# Replacements in a nanobody against a bacterial PspA/IM30 family protein

An arginine marks the point where a run of positive charges meets a hydrophobic strip on a helix of the target, a bacterial PspA/IM30 family protein. A nanobody was varied against this site, each variant being built on the parent, the best design so far. All structures and binding effects were computed with a model, not measured.

Target sequence: MSDLDKMRKKVRKLQLRAAIAKMALQDLVEGLPGKWADIQEVAEKTQAVNAELDVAKRELASMKNLG

Starting nanobody, numbered sequentially rather than by an antibody scheme: QVQLVETGGGLVQPGGSLRLSCTASGFAFSKNDMYWVRQAPGKGLEWLSEIDYDDDDTSYADSVKGRFTISRDNAKNTLYLQMNSLQPDDTAVYFCAKLIGEDLESNNVSLYWGQGTQVTVSS

The predicted pose of the binder on its target:
């Protein structure tokens, strides 16, 4: 598997994790105000995975410019 | 039609073990990465584990690493999750899942998942 293909796979895996985090965030919103105490934890998890995804997407874009 | 059917859930005491199964049909199972996720009571979905279709590489969430093992049997179109050292916090509905599509630039990632299987860890 090429380095480019490995990076595409990494982005795909992070996209799935980010989608799951988004669903958890949507569930929290639908459960407010009752779930108010969960806001910080859910937001931090969502931010962390999306930051990882952003880094991976930037790295993938950089690698495509070498072709 | 894509189908994912989870089985193997149940009631166990703390420290116990369970093995979950997910039987797949309607797609090329051997050509798809597969995932386990769970939803605890009153909580949102939590990603647990993934296994790659092409090299069987695996990844785990920190909350289950060392206790849970994902595996697959392509001949049986079946995904497994071996769960050891179960704790009350592992109580949840467990789902297997696959990703829809391969568009890396899409913001609308969708999942197929089954109906789930209930795992309850209680003394």

That arginine, target Arg12, initially lay against Leu99 and Leu104 of the binder's CDR3. Acidic CDR2 residues paired with target Lys9 and Lys13, while binder Tyr35, Leu45, Trp47, Leu111 and Trp113 covered the strip formed by target Leu16, Ile20 and Met23.

## D57Q/L104Y/E105Y/V109Y

Binder Leu104 rested against target Arg8 and Arg12, and Val109 against target Gln15; binder Asp57 and Glu105 made only marginal contact. Predicted affinity was lower, and the parent was kept. Binder Tyr104 and Tyr105 both reached target Leu60, and Tyr109 stayed on Gln15, so the broader contact did not explain the decline.

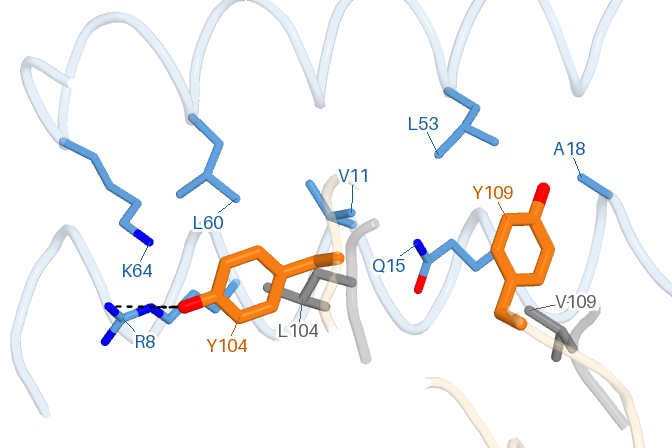
L104Y and V109Y near target Arg8, Val11, Gln15 and Leu60, with old side chains gray, new ones orange and target residues blue. Only one of the repeated predictions is pictured each time, with dashes for its possible hydrogen bonds; the text counts only contacts that most of the models share.

## D55E/V109T

In the parent, Asp55 formed a salt bridge with target Lys9, and Val109 touched target Gln15. This variant was expected to be a weaker binder and was dropped. Glu55 lay against target Met1 instead, and Thr109 against target Ala19. Losing either original contact may have contributed.

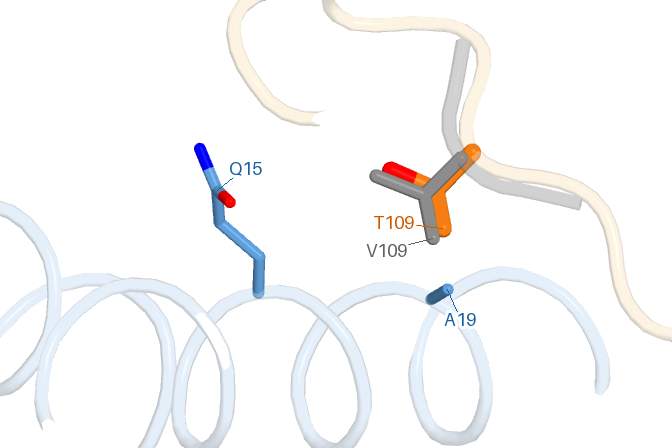
V109T beside target Gln15 and Ala19.

## D55F/L111F

Phenylalanine replaced both Asp55, a partner of target Lys9, and Leu111, which contacted target Leu16 and Ile20. Predicted affinity was essentially unchanged, so the parent stayed. Phe111 kept both hydrophobic contacts, and Phe55 met target Met1. Binder Asp33 picked up a salt bridge to Lys9, perhaps offsetting the one removed.

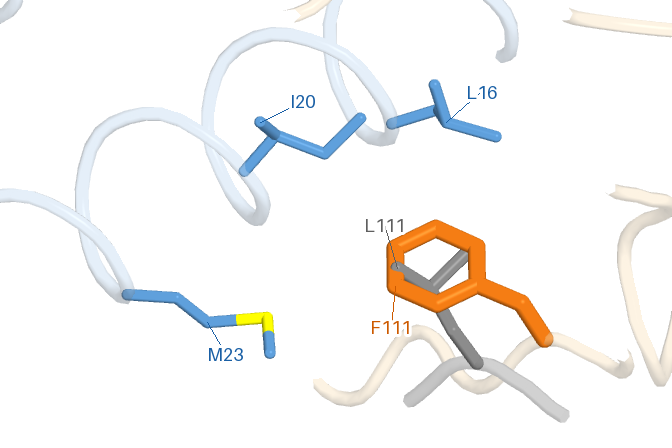
L111F with target Leu16, Ile20 and Met23.

## E102D/L104P

Within CDR3, Glu102 grazed target Arg12, while Leu104 lay on target Arg8 and Arg12 and made a backbone hydrogen bond to Gln15. The variant was expected to be a stronger binder and became the parent.

Pro104 preserved those contacts and added target Val11 and Leu60; Asp102 remained peripheral. Binder Asp33 gained a salt bridge to target Lys9, and binder Asp103 a backbone hydrogen bond to Arg12. Proline restricts the backbone and may have steadied the loop, although neither replacement was tested alone.

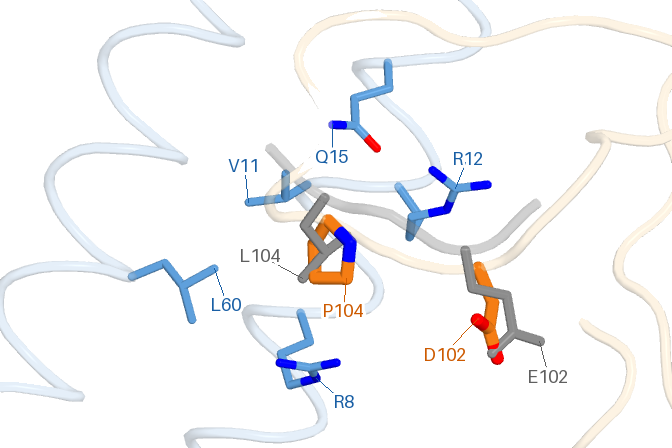
L104P and E102D among target Arg8, Val11, Arg12, Gln15 and Leu60.

## Y35M/G101N

Tyr35 in CDR1 covered target Leu16, and Gly101 in CDR3 made a backbone hydrogen bond to target Arg12. Replacing them lowered predicted affinity, and neither change was kept. Met35 still reached Leu16, but Asn101 only brushed Arg12. The missing hydrogen bond or aromatic ring could have been responsible.

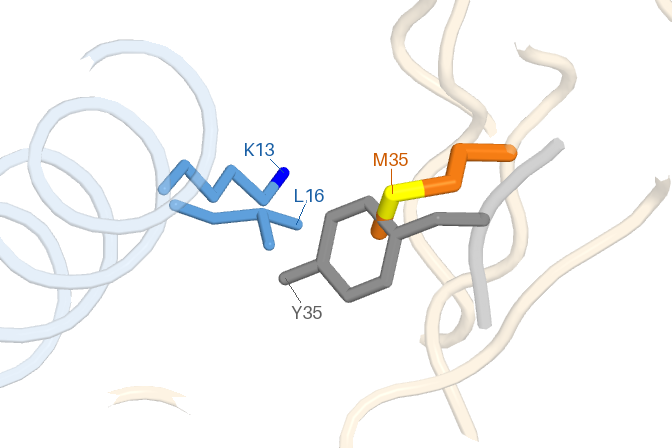
Y35M next to target Lys13 and Leu16.

## D33R/Y35F/E50N/D102E

Binder Asp33, Tyr35 and Glu50 contacted target Lys9, Leu16 and Lys13, respectively, while binder Asp102 skirted Arg12. Expected to be a far weaker binder, this variant was discarded. It could not be placed reliably on the target, leaving its contacts unknown. Removing two acids and adding an arginine opposite the lysines plausibly spoiled the charge match.

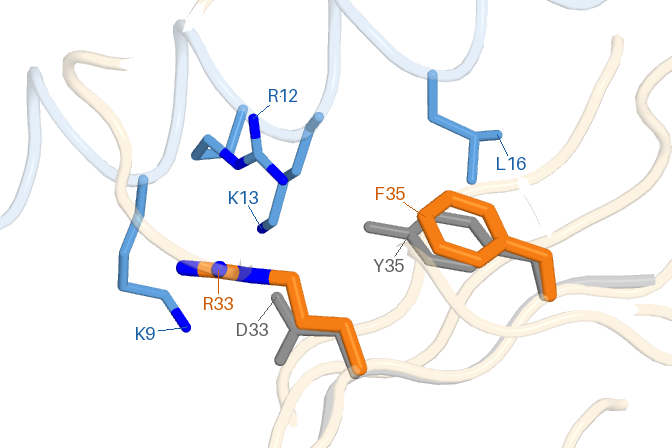
D33R and Y35F, overlaid on the parent's pose, with target Lys9, Arg12, Lys13 and Leu16.

## G101T/D102E

Both binder positions faced target Arg12, Gly101 through a backbone hydrogen bond and Asp102 only loosely. Predicted affinity was comparable to that of the parent, which was retained. Neither new residue held a consistent contact, and binder Asp103 also lost its bond to Arg12. The contacts did not reveal why these losses were tolerated.

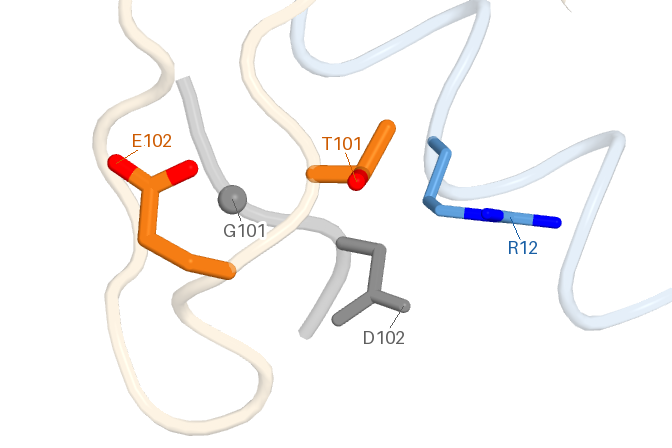
G101T and D102E near target Arg12.

## E50R/L111V

Glu50 of CDR2 lay against target Lys13, and Leu111 of CDR3 spanned target Leu16, Ile20 and Met23. Predicted affinity fell sharply, and the pair was rejected. No dependable binding arrangement emerged. Arginine may have repelled Lys13, and the shorter valine may have covered the strip less well.

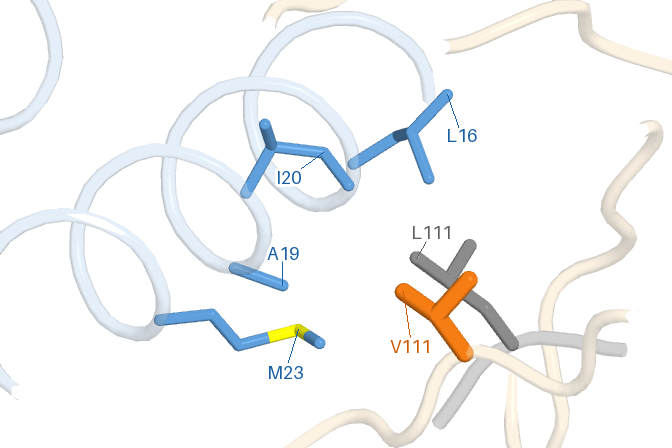
L111V with target Leu16, Ala19, Ile20 and Met23.

## D33Y/E50Y/L99E/L111V

Binder Asp33 and Glu50 engaged target Lys9 and Lys13; binder Leu99 touched Arg12 and Leu16 on the target, and Leu111 covered its hydrophobic strip. The result was expected to be a much weaker binder and was set aside.

Glu99 formed a salt bridge with Arg12 but left Leu16, and Val111 no longer reached target Ile20. The salt bridges from binder positions 33 and 52 also disappeared. The new charge pair apparently could not offset the lost hydrophobic and ionic contacts.

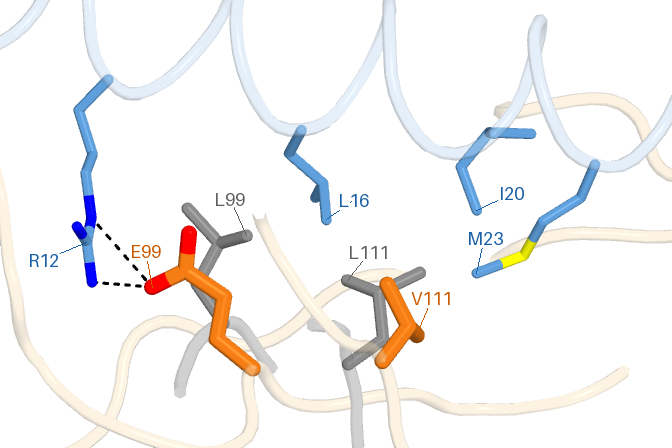
L111V and L99E facing target Arg12, Leu16, Ile20 and Met23.

## Y35I/E50Y/Y53Q/D54W

Binder Tyr35 and Glu50 touched target Leu16 and Lys13, respectively; binder Asp54 paired with target Lys9, which Tyr53 scarcely reached. The parent was kept because predicted affinity was lower. Tyr50 and Trp54 lay against the lysines, but salt bridges from binder positions 33, 52 and 54 were lost. Aromatic contact seemed a poor substitute for charge pairing here.

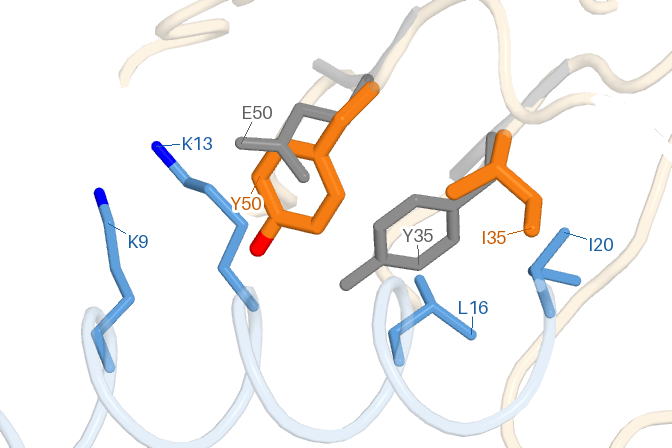
E50Y and Y35I alongside target Lys9, Lys13, Leu16 and Ile20.

## D52Y/D54E/S106R/L111I

Binder Asp52 bridged target Lys9 and Lys13, with binder Asp54 sharing Lys9. In CDR3, Ser106 made a backbone hydrogen bond to target Gln15, and Leu111 occupied the strip. A weaker binder was predicted, and the replacements were not adopted.

The nanobody shifted: Tyr52 formed no salt bridges, Glu54 turned to target Arg12, and framework Gly42 lost its bond to target Lys35. This rearrangement obscured the cost of any one replacement.

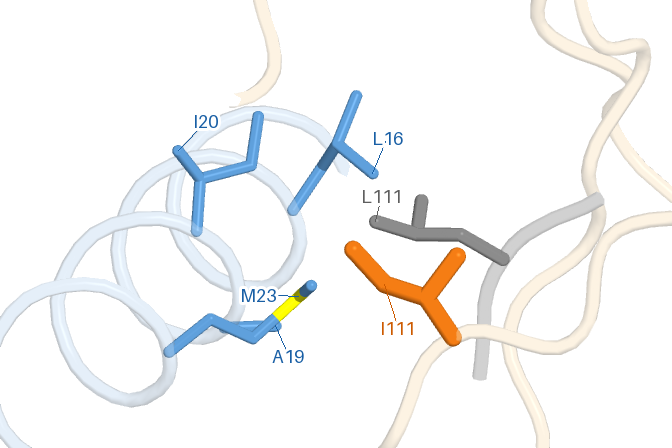
L111I against target Leu16, Ala19, Ile20 and Met23.

## S106V/N107E

These CDR3 neighbours made hydrogen bonds to the target, Ser106 to Gln15 and Asn107 to Lys57. Predicted affinity was higher, and both replacements were carried forward. Val106 made a backbone hydrogen bond to target Arg12, Glu107 formed a salt bridge with Lys57, and framework Glu46 paired with target Lys45. The added charge pairs may have outweighed the contacts lost by binder Asp52 and Leu111.

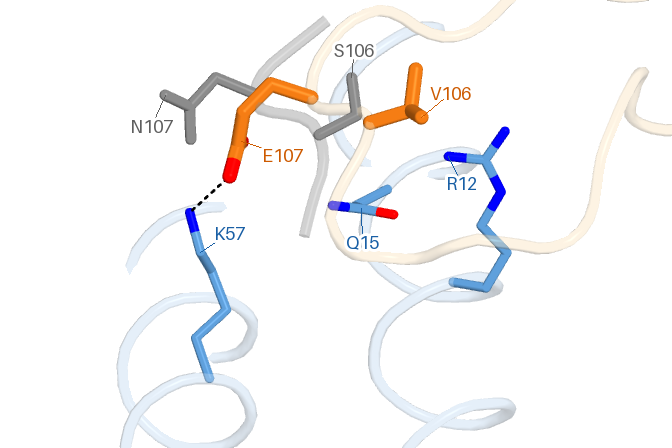
S106V and N107E with target Arg12, Gln15 and Lys57.

## P104L/N108D

Binder Pro104 sat against target Arg8, Val11 and Leu60, whereas Asn108 hardly met target Arg12. This variant had far lower predicted affinity and was abandoned. Asp108 paired with target Lys22, Leu104 did not reach Leu60, and binder Ile100 and Val106 lost their backbone bonds to Arg12. Removing proline may have loosened the loop, or the new salt bridge may have pulled it aside.

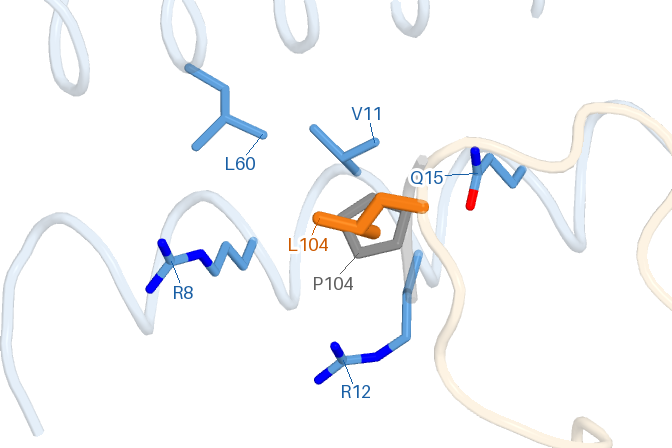
P104L among target Arg8, Val11, Arg12, Gln15 and Leu60.

## D56S/I100P/G101S/N108D

Binder Ile100 and Gly101 made backbone hydrogen bonds to target Arg12, which binder Asn108 only grazed; Asp56 in CDR2 had no stable contact. The combination was expected to be a stronger binder and became the parent.

Ser56 and Pro100 held no lasting contact, but Ser101 and Asp108 both made backbone bonds to Arg12. Binder Asp57 paired with target Lys13 in place of Glu50, and binder Leu111 regained target Ile20. A loop stiffened by two prolines may have fitted better around Arg12. N108D had now accompanied opposite outcomes, leaving its own effect unresolved.

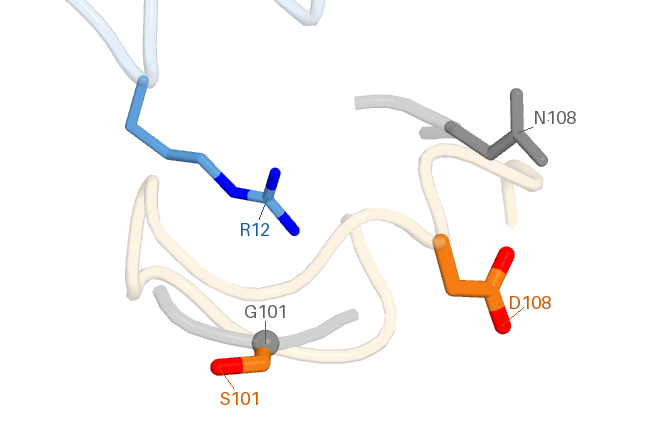
G101S and N108D around target Arg12.

## D103E/L111S

Binder Asp103 formed a salt bridge with target Arg8 and a backbone bond to Arg12, while binder Leu111 touched target Ile20. Predicted affinity was much lower, so the parent stood. Neither new residue maintained contact, and framework Val37 also lost Ile20. A small polar serine probably suited the strip poorly, and the longer glutamate may not have fitted where aspartate had.

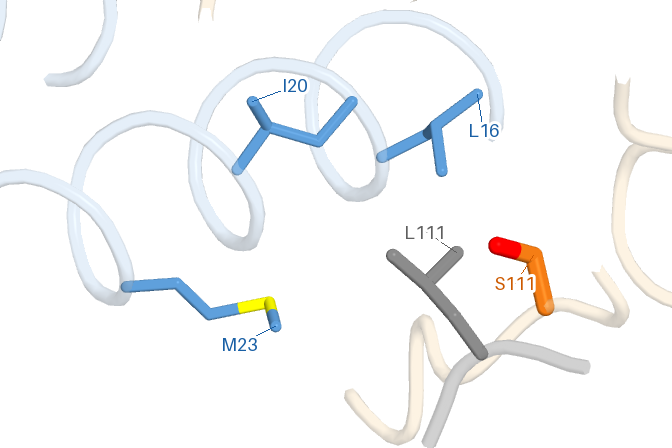
L111S opposite target Leu16, Ile20 and Met23.

## A28T/S101T/D102E/V106S

Binder Ser101 and Val106 made backbone bonds to target Arg12, with binder Asp102 at its fringe; Ala28 in CDR1 had no persistent contact. The variant was expected to be a weaker binder and was not kept. Both backbone bonds survived, but binder Val37, Asp57 and Pro104 lost target Ile20, Lys13 and Val11, respectively. Other contacts formed, so the cause remained unclear.

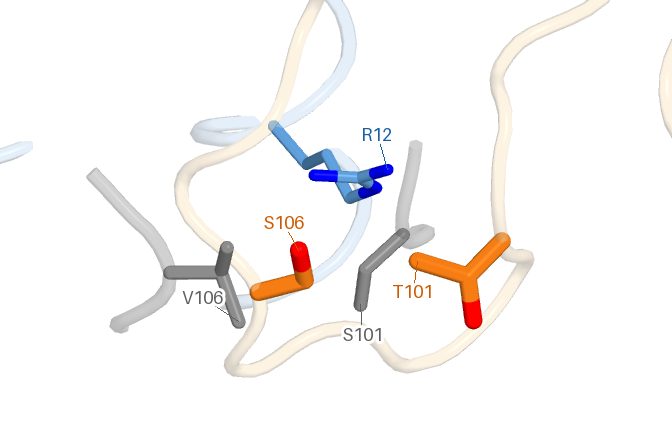
V106S and S101T beside target Arg12.

## D56S/I100P/G101S/E102D/L104P/S106V/N107E/N108D

The best design combined these replacements, and its predicted affinity was far higher than that of the starting nanobody.

Final sequence: QVQLVETGGGLVQPGGSLRLSCTASGFAFSKNDMYWVRQAPGKGLEWLSEIDYDDSDTSYADSVKGRFTISRDNAKNTLYLQMNSLQPDDTAVYFCAKLPSDDPEVEDVSLYWGQGTQVTVSS

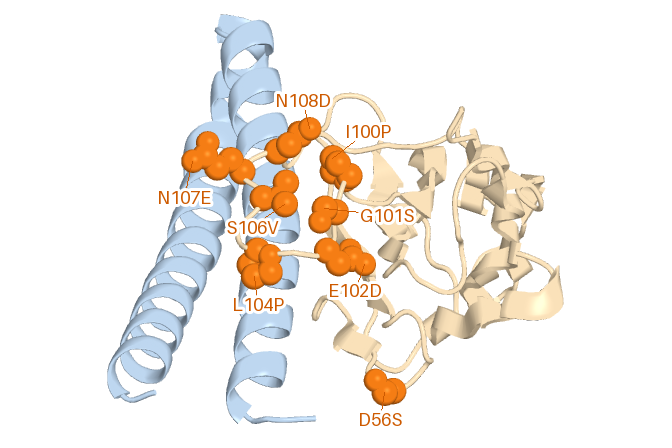
The final complex, with the target pale blue, the binder pale orange and side chains that differ from the start as orange spheres.

The predictions favored a CDR3 fitted around target Arg12 through backbone hydrogen bonds from binder positions 101, 103, 106 and 108, with prolines at 100 and 104. They also favored acids opposite the target's positive charges: binder Asp33 at Lys9; Glu50, Asp52 and Asp57 at Lys13; Asp103 at Arg8; and Glu105 at Lys64. Target Leu16, Ile20 and Met23 were best covered by hydrophobic or aromatic side chains, supplied by binder Tyr35, Val37, Leu45, Trp47, Leu99, Leu111 and Trp113. Phenylalanine appeared tolerable at 111.

Because replacements always came in groups, individual preferences remained inferences. With that limit, the predictions argued against basic or neutral replacements for binder Asp33, Glu50 and Asp52, against giving up Tyr35 or Pro104, and against charge at 99 or small or polar side chains at 111.